# Antibody mutations at the surface of a bacterial UDP-glucose 6-dehydrogenase

The starting design was an antibody Fv modeled against a bacterial UDP-glucose 6-dehydrogenase, possibly a single domain of the enzyme.

Target sequence: MVDKLLDLCGGSFNGKTVAVLGVTFKPNTDDMRDAPALTIVPALVGGGARVRTVDPQGRREGEALLPGVSWMDDPYEAAEGADLLVVLTEWNEFRALDLSALSERMSVPRMADLRNVYAPEDARRAGFEAYDSIGRVGYGSET

Starting design: VH: EVQLQQSGPELVKPGASVKVSCKASGYISSSAYIYWVKQNHGESLEWIAYILHVDEQTFYNQKFQGKATVTLDKSSSTAFMHLNSLTSEDSAVYYCARGRLTSEFWGQGTLVTVSA VL: QAVVTQESALTTSPGETVTLTCRSSTGAVTSAHFVNWVQEKPDHLFSGLIGVNNKRFPGVPARFSGSLTGDKAVLTITGAQTEDEAIYFCALRFKQRWVFGGGTKLTVL

Here is the predicted structure of the unmutated complex.
């Protein structure tokens, strides 16, 4: 998974701004046991990224488990100037997001949808230049 | 009830620098955006820059790159804008504004006059 | 660069409904532009009315509403009052840039 994010960022997280949507194991919980965020977020921070996280219920637990991030309440604010959007938990609140509004706020609209919340064609139509996921064919500028 | 108090008017010579402050009172969201805006003589408004409270990332209007530098002191809830190498074209009223994704609250403005 | 255009002046009467418009040179104004409406009253008194296209801020009278209609953003004042006499700016978001319209001077006679 981390290798997919590196590829989307051109091989380095250093100096990148990354918006992370979801840190819990599943939606409708604050439980982070075995959540992908426990591996992915430290890799982003350790790689030199500015990381902004949004989770409807996971902030209290996440503050202790995910040091070095900025917690935000709003996905559009988290996406401000971002080089990568990472979706780690399939919260229903994220399904309703306006993908065009998200991509427009980003510096470089790239998406790693690790819970398959969005269709690749919807991301492309919304202006995401690159997309990768789990078990689907991604797209990017130079594959 | 959020109120934004800006520093007082500045009368300076060409080539000088000024630092305008914007202090917030009342509750401030950690997700706030802090904007700086120039009001020109003809009443037009021009966005200068903004800074995100949460991680202090800054974004500039290219026209003001090199002219303006914005910073935030989180502990005092005070934002700053430094304008350098002033010319008569920089004479204006400068505003700070705050909000989440928005410009809900505005400061009273700071008049900067550049005079030989 | 994008140019944001507003009516320069409008006149209305107390109790009337008035509509202020905000257009972009780049094309249709959409929800992705995160339209803001700002009121300037005499002596440079600025306050936000509407953000994120249609969200009225706390304390703003219900007679103010924002919408996206056709290719433009619209501020509607339903039942204008004499204290609504002011200059109204819209601002649109393009990537990390904010662009203000020229402002509409509203007179209420």
């Amino acid at each position: 998974m981390v290798d997919k994010l590196l590829d989307l960022c051109g091989g380095s997280f250093n100096g990148k701004t990354v918006a992370v949507l979801g840190v819990t194991f599943k939606p409708n919980t604050d439980d982070m046991r075995d959540a992908p965020a426990l591996t992915i977020v430290p890799a982003l921070v350790g790689g030199g990224a500015r990381v902004r996280t949004v989770d409807p219920q996971g902030r209290r637990e996440g503050e202790a488990l995910l040091p070095g991030v900025s917690w935000m309440d709003d996905p559009y604010e988290a996406a401000e100037g971002a080089d990568l959007l990472v979706v780690l938990t399939e919260w229903n609140e994220f399904r309703a997001l306006d993908l065009s509004a998200l991509s427009e706020r980003m510096s470089v609209p790239r998406m790693a949808d690790l819970r398959n919340v969005y269709a690749p064609e919807d991301a492309r139509r919304a202006g995401f230049e690159a997309y990768d996921s789990i078990g689907r064919v991604g797209y990017g500028s130079e594959t | 009830e959020v109120q934004l108090q800006q520093s007082g008017p500045e009368l300076v010579k060409p080539g000088a620098s000024v630092k305008v402050s914007c202090k917030a009172s009342g509750y401030i969201s950690s997700s706030a955006y802090i904007y700086w805006v120039k009001q020109n003589h003809g009443e037009s408004l021009e966005w200068i820059a903004y800074i995100l409270h949460v991680d202090e990332q800054t974004f500039y209007n290219q026209k003001f790159q090199g002219k303006a530098t914005v910073t935030l002191d989180k502990s005092s809830s005070t934002a700053f804008m430094h304008l350098n190498s002033l010319t008569s074209e920089d004479s204006a009223v400068y505003y700070c504004a705050r909000g989440r994704l928005t410009s809900e609250f505005w400061g009273q403005g700071t008049l900067v006059t550049v005079s030989a | 660069q994008a140019v944001v255009t507003q009516e320069s002046a409008l006149t209305t009467s107390p109790g009337e409904t008035v509509t202020l418009t905000c257009r972009s040179s780049t094309g249709a104004v959409t929800s992705a532009h995160f339209v803001n409406w700002v009121q300037e009253k005499p002596d440079h008194l600025f306050s936000g009315l509407i953000g994120v296209n249609n969200k009225r801020f706390p304390g703003v009278p219900a007679r103010f509403s924002g919408s996206l209609t056709g290719d433009k953003a619209v501020l509607t004042i339903t039942g204008a009052q004499t204290e609504d006499e002011a200059i109204y700016f819209c601002a649109l978001r393009f990537k990390q840039r904010w662009v203000f319209g020229g402002g509409t001077k509203l007179t209420v006679l």

Residues are numbered sequentially along each chain. The structures were computed rather than measured, so every effect on binding is a prediction.

Heavy-chain CDR-H2 lay against target strand residues Thr17, Arg50 and Arg52, while CDR-H3 covered Tyr76 and Glu77 on a helix. The light chain met another target helix, carrying Ala101, Glu104 and Arg105. Both chains converged on target Glu80, in a loop. Each new design was compared with the best so far, called the reference.

## 1. Heavy-chain Tyr50Glu

Tyr50Glu sharply decreased predicted affinity. This CDR-H2 tyrosine had rested against target Glu80 and hydrogen-bonded to it. The variant could not be placed reliably, plausibly because it removed the ring and brought one carboxylate toward another. The starting design remained the reference.

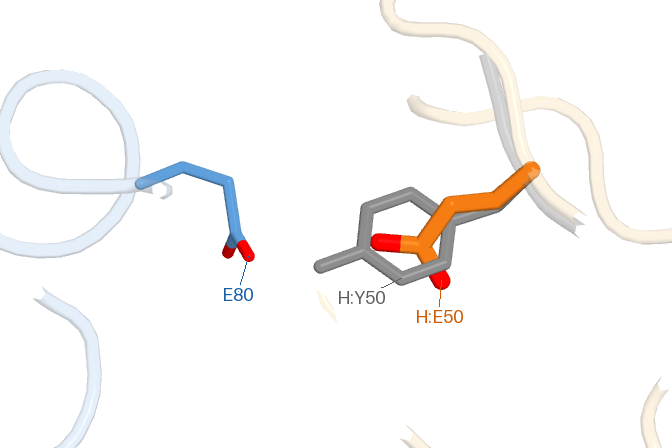
Heavy-chain Tyr50Glu overlaid on the reference pose near target Glu80, with the old side chain gray, the new one orange and target residues blue. The close-ups each come from a single predicted structure, whose polar contacts are dashed; the text follows the consensus of the predictions, so the two can differ.

## 2. Heavy-chain Leu101Tyr / light-chain Gln96Arg

Heavy-chain Leu101Tyr / light-chain Gln96Arg was predicted to be harmful and was dropped. The leucine had nestled against target Tyr76 and Glu77, whereas tyrosine only grazed Asp74, Glu77 and Arg105. In CDR-L3, arginine moved the backbone hydrogen bond from target Arg105 to Met106, where light-chain Lys95 lost its own. Either mutation could have been responsible.

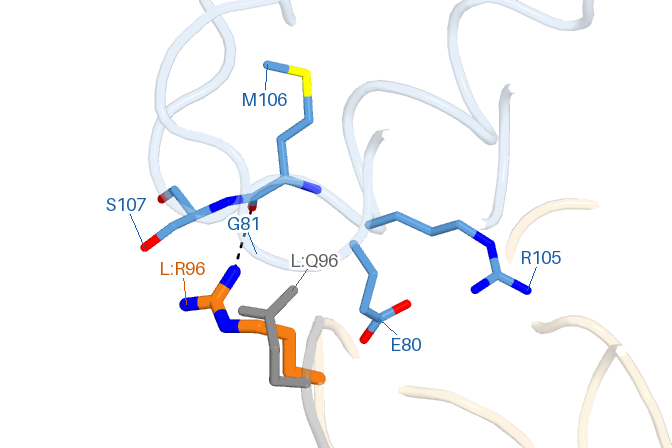
Light-chain Gln96Arg beside target Glu80, Gly81 and Arg105 to Ser107.

## 3. Heavy-chain Tyr33Phe

With Tyr33Phe, predicted affinity increased, and this design became the reference. The CDR-H1 ring still lay against target Glu77 and Glu80 but no longer hydrogen-bonded to Glu80. The contacts do not explain the gain, although they suggest that the hydroxyl was dispensable.

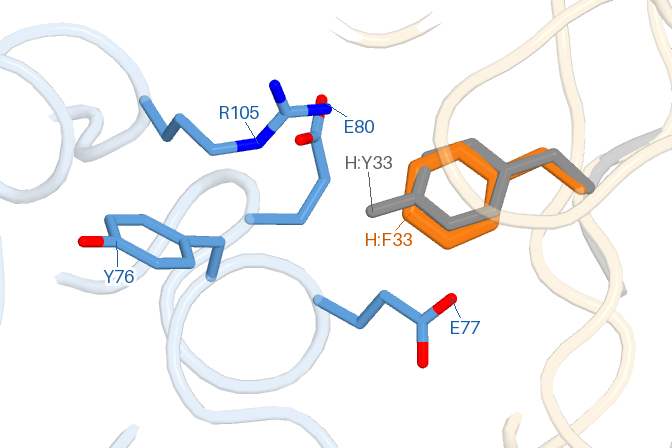
Heavy-chain Tyr33Phe with target Tyr76, Glu77, Glu80 and Arg105.

## 4. Heavy-chain Phe33Tyr/Val54Gln

Phe33Tyr/Val54Gln was predicted to be harmless but offered no clear gain, so the reference stood. The restored hydroxyl bonded to target Glu80 and Arg105. Glutamine kept valine's contact with target Met72 but lost Ser70, and heavy-chain Arg100 lost its salt bridge to target Asp73. Opposing effects may have canceled.

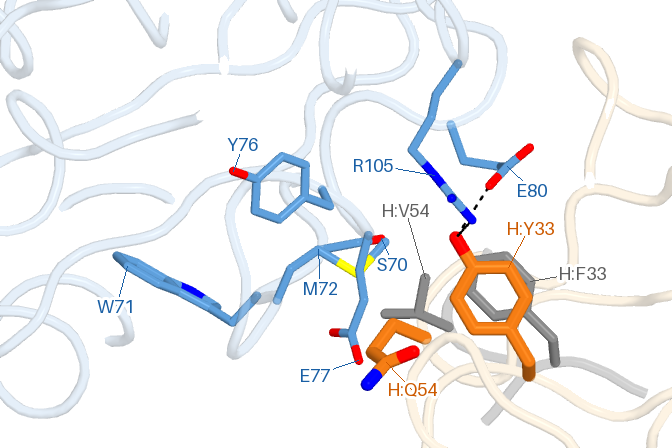
Heavy-chain Phe33Tyr/Val54Gln near target Ser70, Met72, Glu77, Glu80 and Arg105.

## 5. Heavy-chain Asp55Lys / light-chain Gln96Arg

Predicted affinity fell steeply with heavy-chain Asp55Lys / light-chain Gln96Arg, and the pair was discarded. No dependable pose emerged. The CDR-H2 aspartate had formed salt bridges with target Arg50 and Arg52, so repulsion of the lysine is a likely cause, though the light-chain mutation may have contributed.

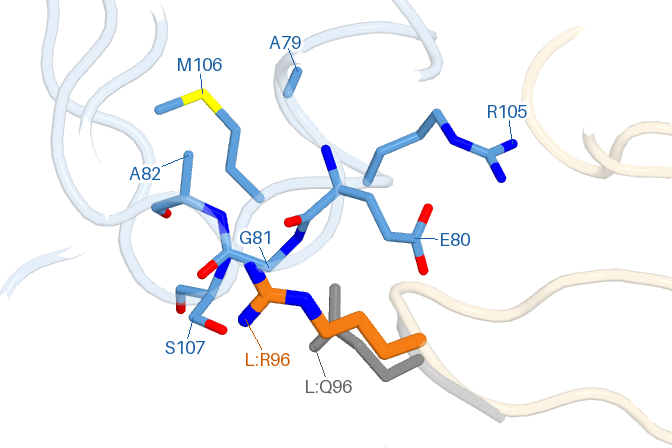
Light-chain Gln96Arg overlaid on the reference pose near target Glu80, Gly81 and Arg105.

## 6. Light-chain Arg93Ser

Arg93Ser was predicted to be helpful and joined heavy-chain Phe33 in the new reference. The CDR-L3 arginine had formed a salt bridge with target Glu80, but sat close to the positive charge of target Arg105. Serine hydrogen-bonded to Arg105 instead. Heavy-chain Leu101 now reached that arginine too, and light-chain Lys95 gained hydrogen bonds with target Ser103 and Arg105. Relieving repulsion apparently outweighed losing the salt bridge.

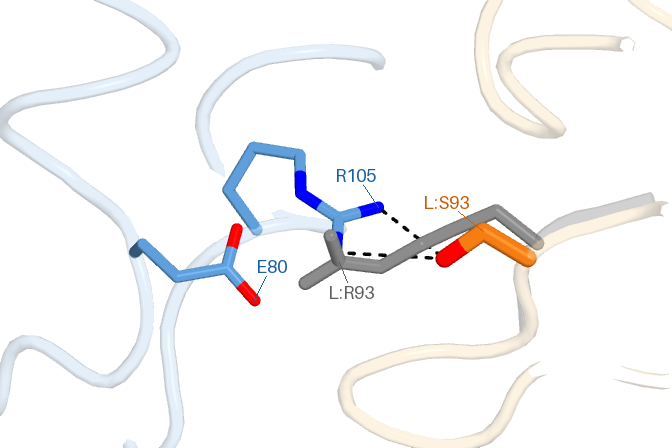
Light-chain Arg93Ser with target Glu80 and Arg105.

## 7. Heavy-chain Asp55Asn / light-chain Phe94Val

Heavy-chain Asp55Asn / light-chain Phe94Val produced a large decrease in predicted affinity and was not kept. The binding pose became uncertain. Asparagine resembles aspartate in shape but cannot maintain its salt bridge to target Arg52. The phenylalanine had only brushed target Glu104, yet it may have supported CDR-L3, so the cause remained unresolved.

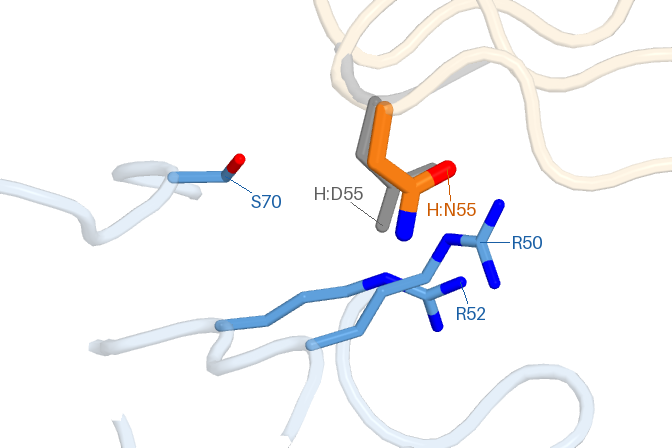
Heavy-chain Asp55Asn overlaid on the reference pose beside target Arg50, Arg52 and Ser70.

## 8. Light-chain Ser93Asn/Lys95Asn

Ser93Asn/Lys95Asn was predicted to be very harmful, leaving the reference in place. The serine had bonded to target Arg105, while the lysine had lain along Glu104 and made hydrogen bonds across the stretch from Ser103 to Met106. The variant had no trustworthy pose, perhaps because the asparagines could not reproduce this network.

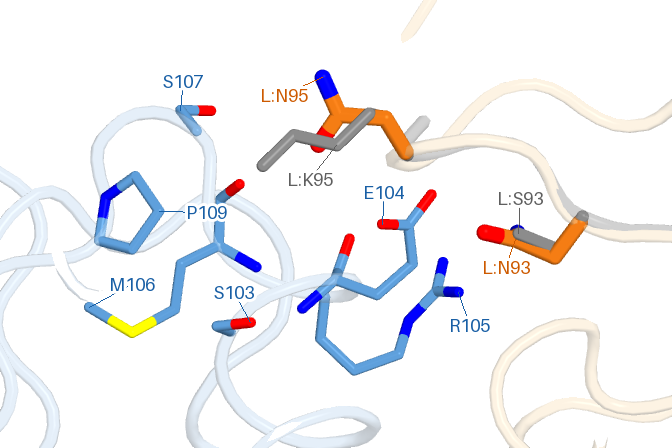
Light-chain Ser93Asn/Lys95Asn overlaid on the reference pose along target Ser103 to Ser107.

## 9. Heavy-chain Phe59Thr

Phe59Thr greatly decreased predicted affinity and was rejected. The CDR-H2 ring had covered target Glu80 and Gly81, whereas threonine made no lasting contact. Heavy-chain Leu101 and light-chain Lys95 also lost interactions. Glycine leaves its backbone exposed, which probably suits a broad, flat partner.

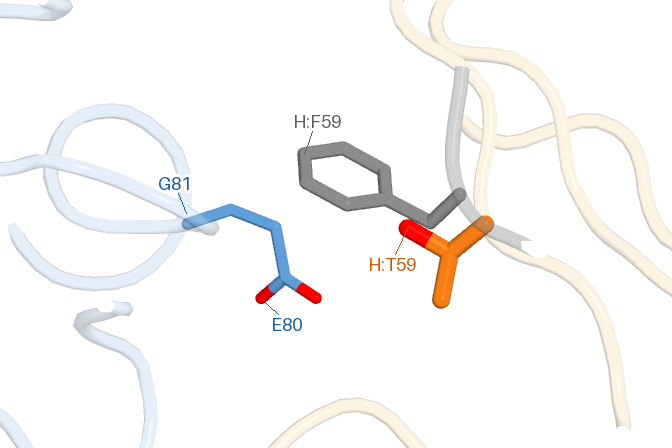
Heavy-chain Phe59Thr opposite target Glu80 and Gly81.

## 10. Heavy-chain Phe59Met/Leu101Ile

Predicted affinity decreased with Phe59Met/Leu101Ile, and neither mutation was retained. Like threonine, methionine failed to settle on target Glu80 and Gly81. Isoleucine kept target Tyr76 and Glu77, adding a backbone hydrogen bond to the latter, but lost Arg105. Light-chain Lys95 again shed hydrogen bonds. The missing ring may have mattered, but it was not isolated here.

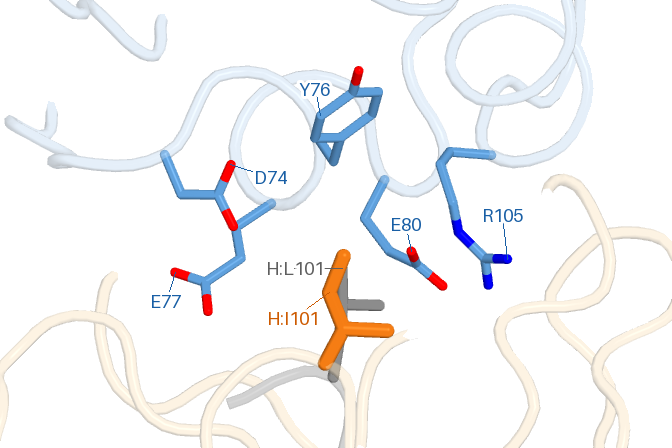
Heavy-chain Leu101Ile with target Tyr76, Glu77 and Arg105.

## 11. Heavy-chain Arg100Asn

Arg100Asn was predicted to be harmful and was set aside. The CDR-H3 arginine had formed salt bridges with target Asp73 and Glu77. Asparagine still touched Glu77 but could offer no charge, suggesting that this acidic patch favored a long, positive side chain.

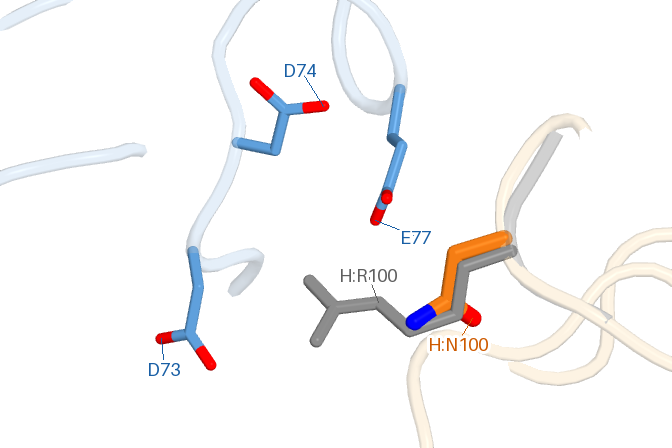
Heavy-chain Arg100Asn facing target Asp73, Asp74 and Glu77.

## 12. Heavy-chain Asp55Glu/Leu101Arg

Asp55Glu/Leu101Arg lowered predicted affinity substantially, so the reference was unchanged. Glutamate formed salt bridges with target Arg50 and Arg52 and bonded to Ser70, while the new arginine paired with target Asp74 but lost contact with Arg105. Heavy-chain Leu52 shifted from target Glu80 to Met72, and heavy-chain Gln57 released target Thr17. The longer side chains may have disturbed the overall fit despite their added salt bridges.

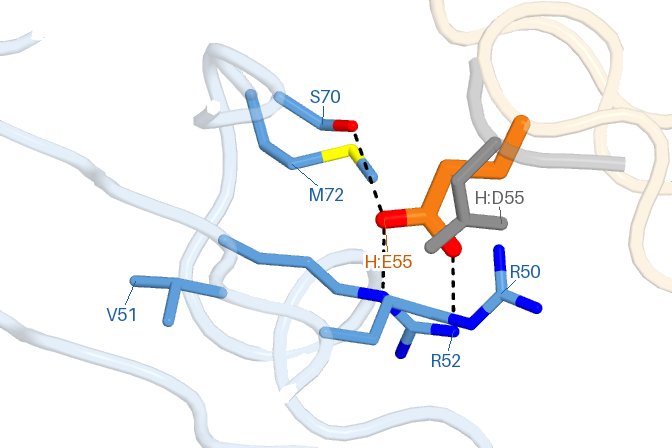
Heavy-chain Asp55Glu beside target Arg50, Arg52, Ser70 and Met72.

## 13. Light-chain Lys95Met

Lys95Met was predicted to be strongly harmful and went no further. The model found no reliable placement. Methionine has similar reach to lysine but lacks the amino group that could bond to the backbone of target Ser103 and Met106. Exposed carbonyls at a helix end often favor a positive charge, which would also fit the result with asparagine in design 8.

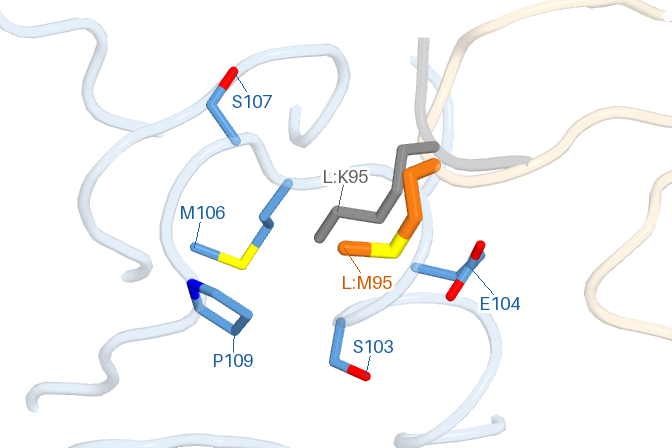
Light-chain Lys95Met overlaid on the reference pose near target Ser103, Glu104 and Met106.

## 14. Light-chain Ala32Arg

Ala32Arg left predicted affinity essentially unchanged and was not adopted. In CDR-L1, arginine preserved alanine's contacts with target Ala101 and Glu104 and added a salt bridge to Glu104. Light-chain Lys95 lost its bond to target Ser103, however, which may have offset any benefit.

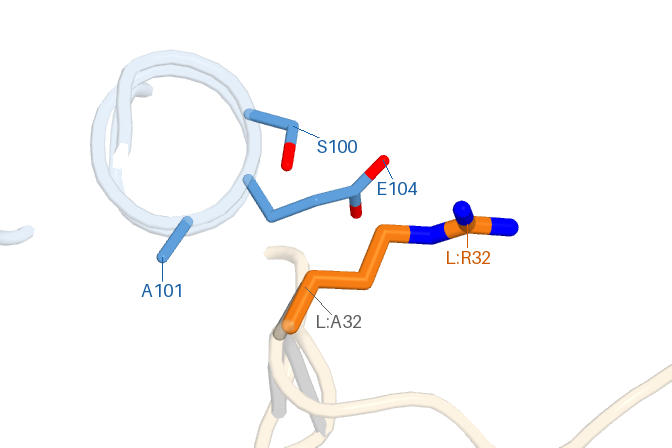
Light-chain Ala32Arg with target Ser100, Ala101 and Glu104.

## 15. Heavy-chain Asp55Glu/Arg100Met

A large drop in predicted affinity followed Asp55Glu/Arg100Met, and the reference stayed. The pose was too uncertain to assign contacts. Methionine could not maintain the salt bridges to target Asp73 and Glu77, while glutamate lengthened the side chain facing target Arg52. Both changes may have cost something.

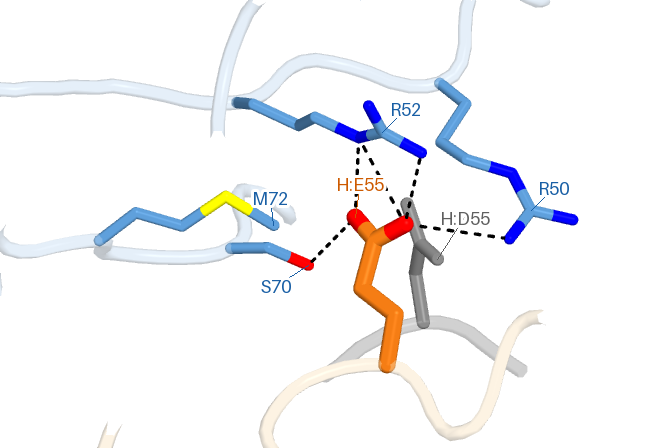
Heavy-chain Asp55Glu with target Arg50, Arg52, Ser70 and Met72.

## 16. Heavy-chain Gln57Tyr / light-chain Gln96Arg

Heavy-chain Gln57Tyr / light-chain Gln96Arg increased predicted affinity and became the reference. Tyrosine gave up hydrogen bonds to target Thr17 and Arg52, kept Arg50, and covered Glu80 and Gly81, which heavy-chain Phe59 no longer touched. Arginine lost glutamine's bonds to target Glu80 and Ser107 but kept the one to the Arg105 backbone, spreading across Glu80, Gly81 and Arg105 to Ser107. Broader packing may explain the gain. Gln96Arg had also appeared in two unfavorable pairs, so neither mutation can be credited alone.

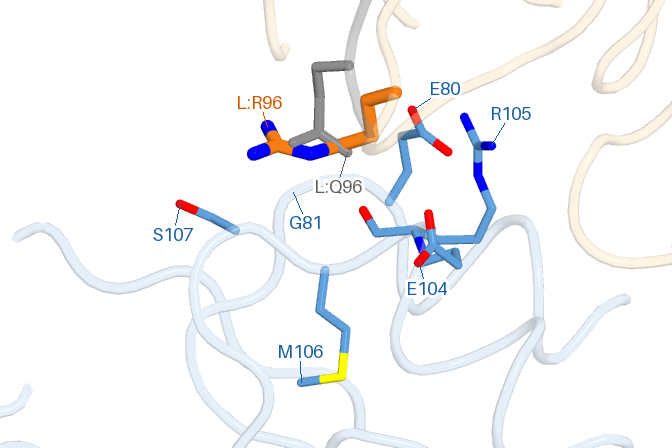
Light-chain Gln96Arg with target Glu80, Gly81 and Glu104 to Ser107.

## What the predictions favored

The best design combined heavy-chain Tyr33Phe/Gln57Tyr with light-chain Arg93Ser/Gln96Arg. Its interface was modeled confidently, and its predicted affinity was far above that of the starting design.

Final design: VH: EVQLQQSGPELVKPGASVKVSCKASGYISSSAFIYWVKQNHGESLEWIAYILHVDEYTFYNQKFQGKATVTLDKSSSTAFMHLNSLTSEDSAVYYCARGRLTSEFWGQGTLVTVSA VL: QAVVTQESALTTSPGETVTLTCRSSTGAVTSAHFVNWVQEKPDHLFSGLIGVNNKRFPGVPARFSGSLTGDKAVLTITGAQTEDEAIYFCALSFKRRWVFGGGTKLTVL

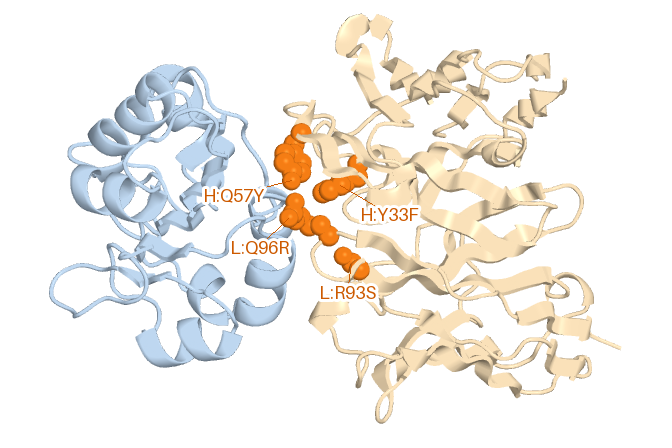
The final complex, with the target pale blue, the binder pale orange and the side chains that differ from the start as orange spheres.

Around target Glu77, Glu80 and Gly81, the predictions favored aromatic rings: heavy-chain Phe33, Tyr50, and either Phe59 or, alongside light-chain Arg96, Tyr57. Leucine at heavy-chain 101 suited target Tyr76 and Glu77, although its replacements were tested only in pairs.

The preferred charges were heavy-chain Arg100 at the target's acidic Asp73 and Glu77 patch, light-chain Lys95 at the helix end around target Glu104, and heavy-chain Asp55 opposite target Arg50 and Arg52, the last also inferred only from paired mutations. Beside target Arg105, a small, neutral serine was favored at light-chain 93.

The predictions argued against an acid at heavy-chain 50, a positive charge at light-chain 93, removing the charge of heavy-chain Arg100 or light-chain Lys95, and leaving target Glu80 and Gly81 without an aromatic cover. Extra salt bridges were no guarantee of higher predicted affinity.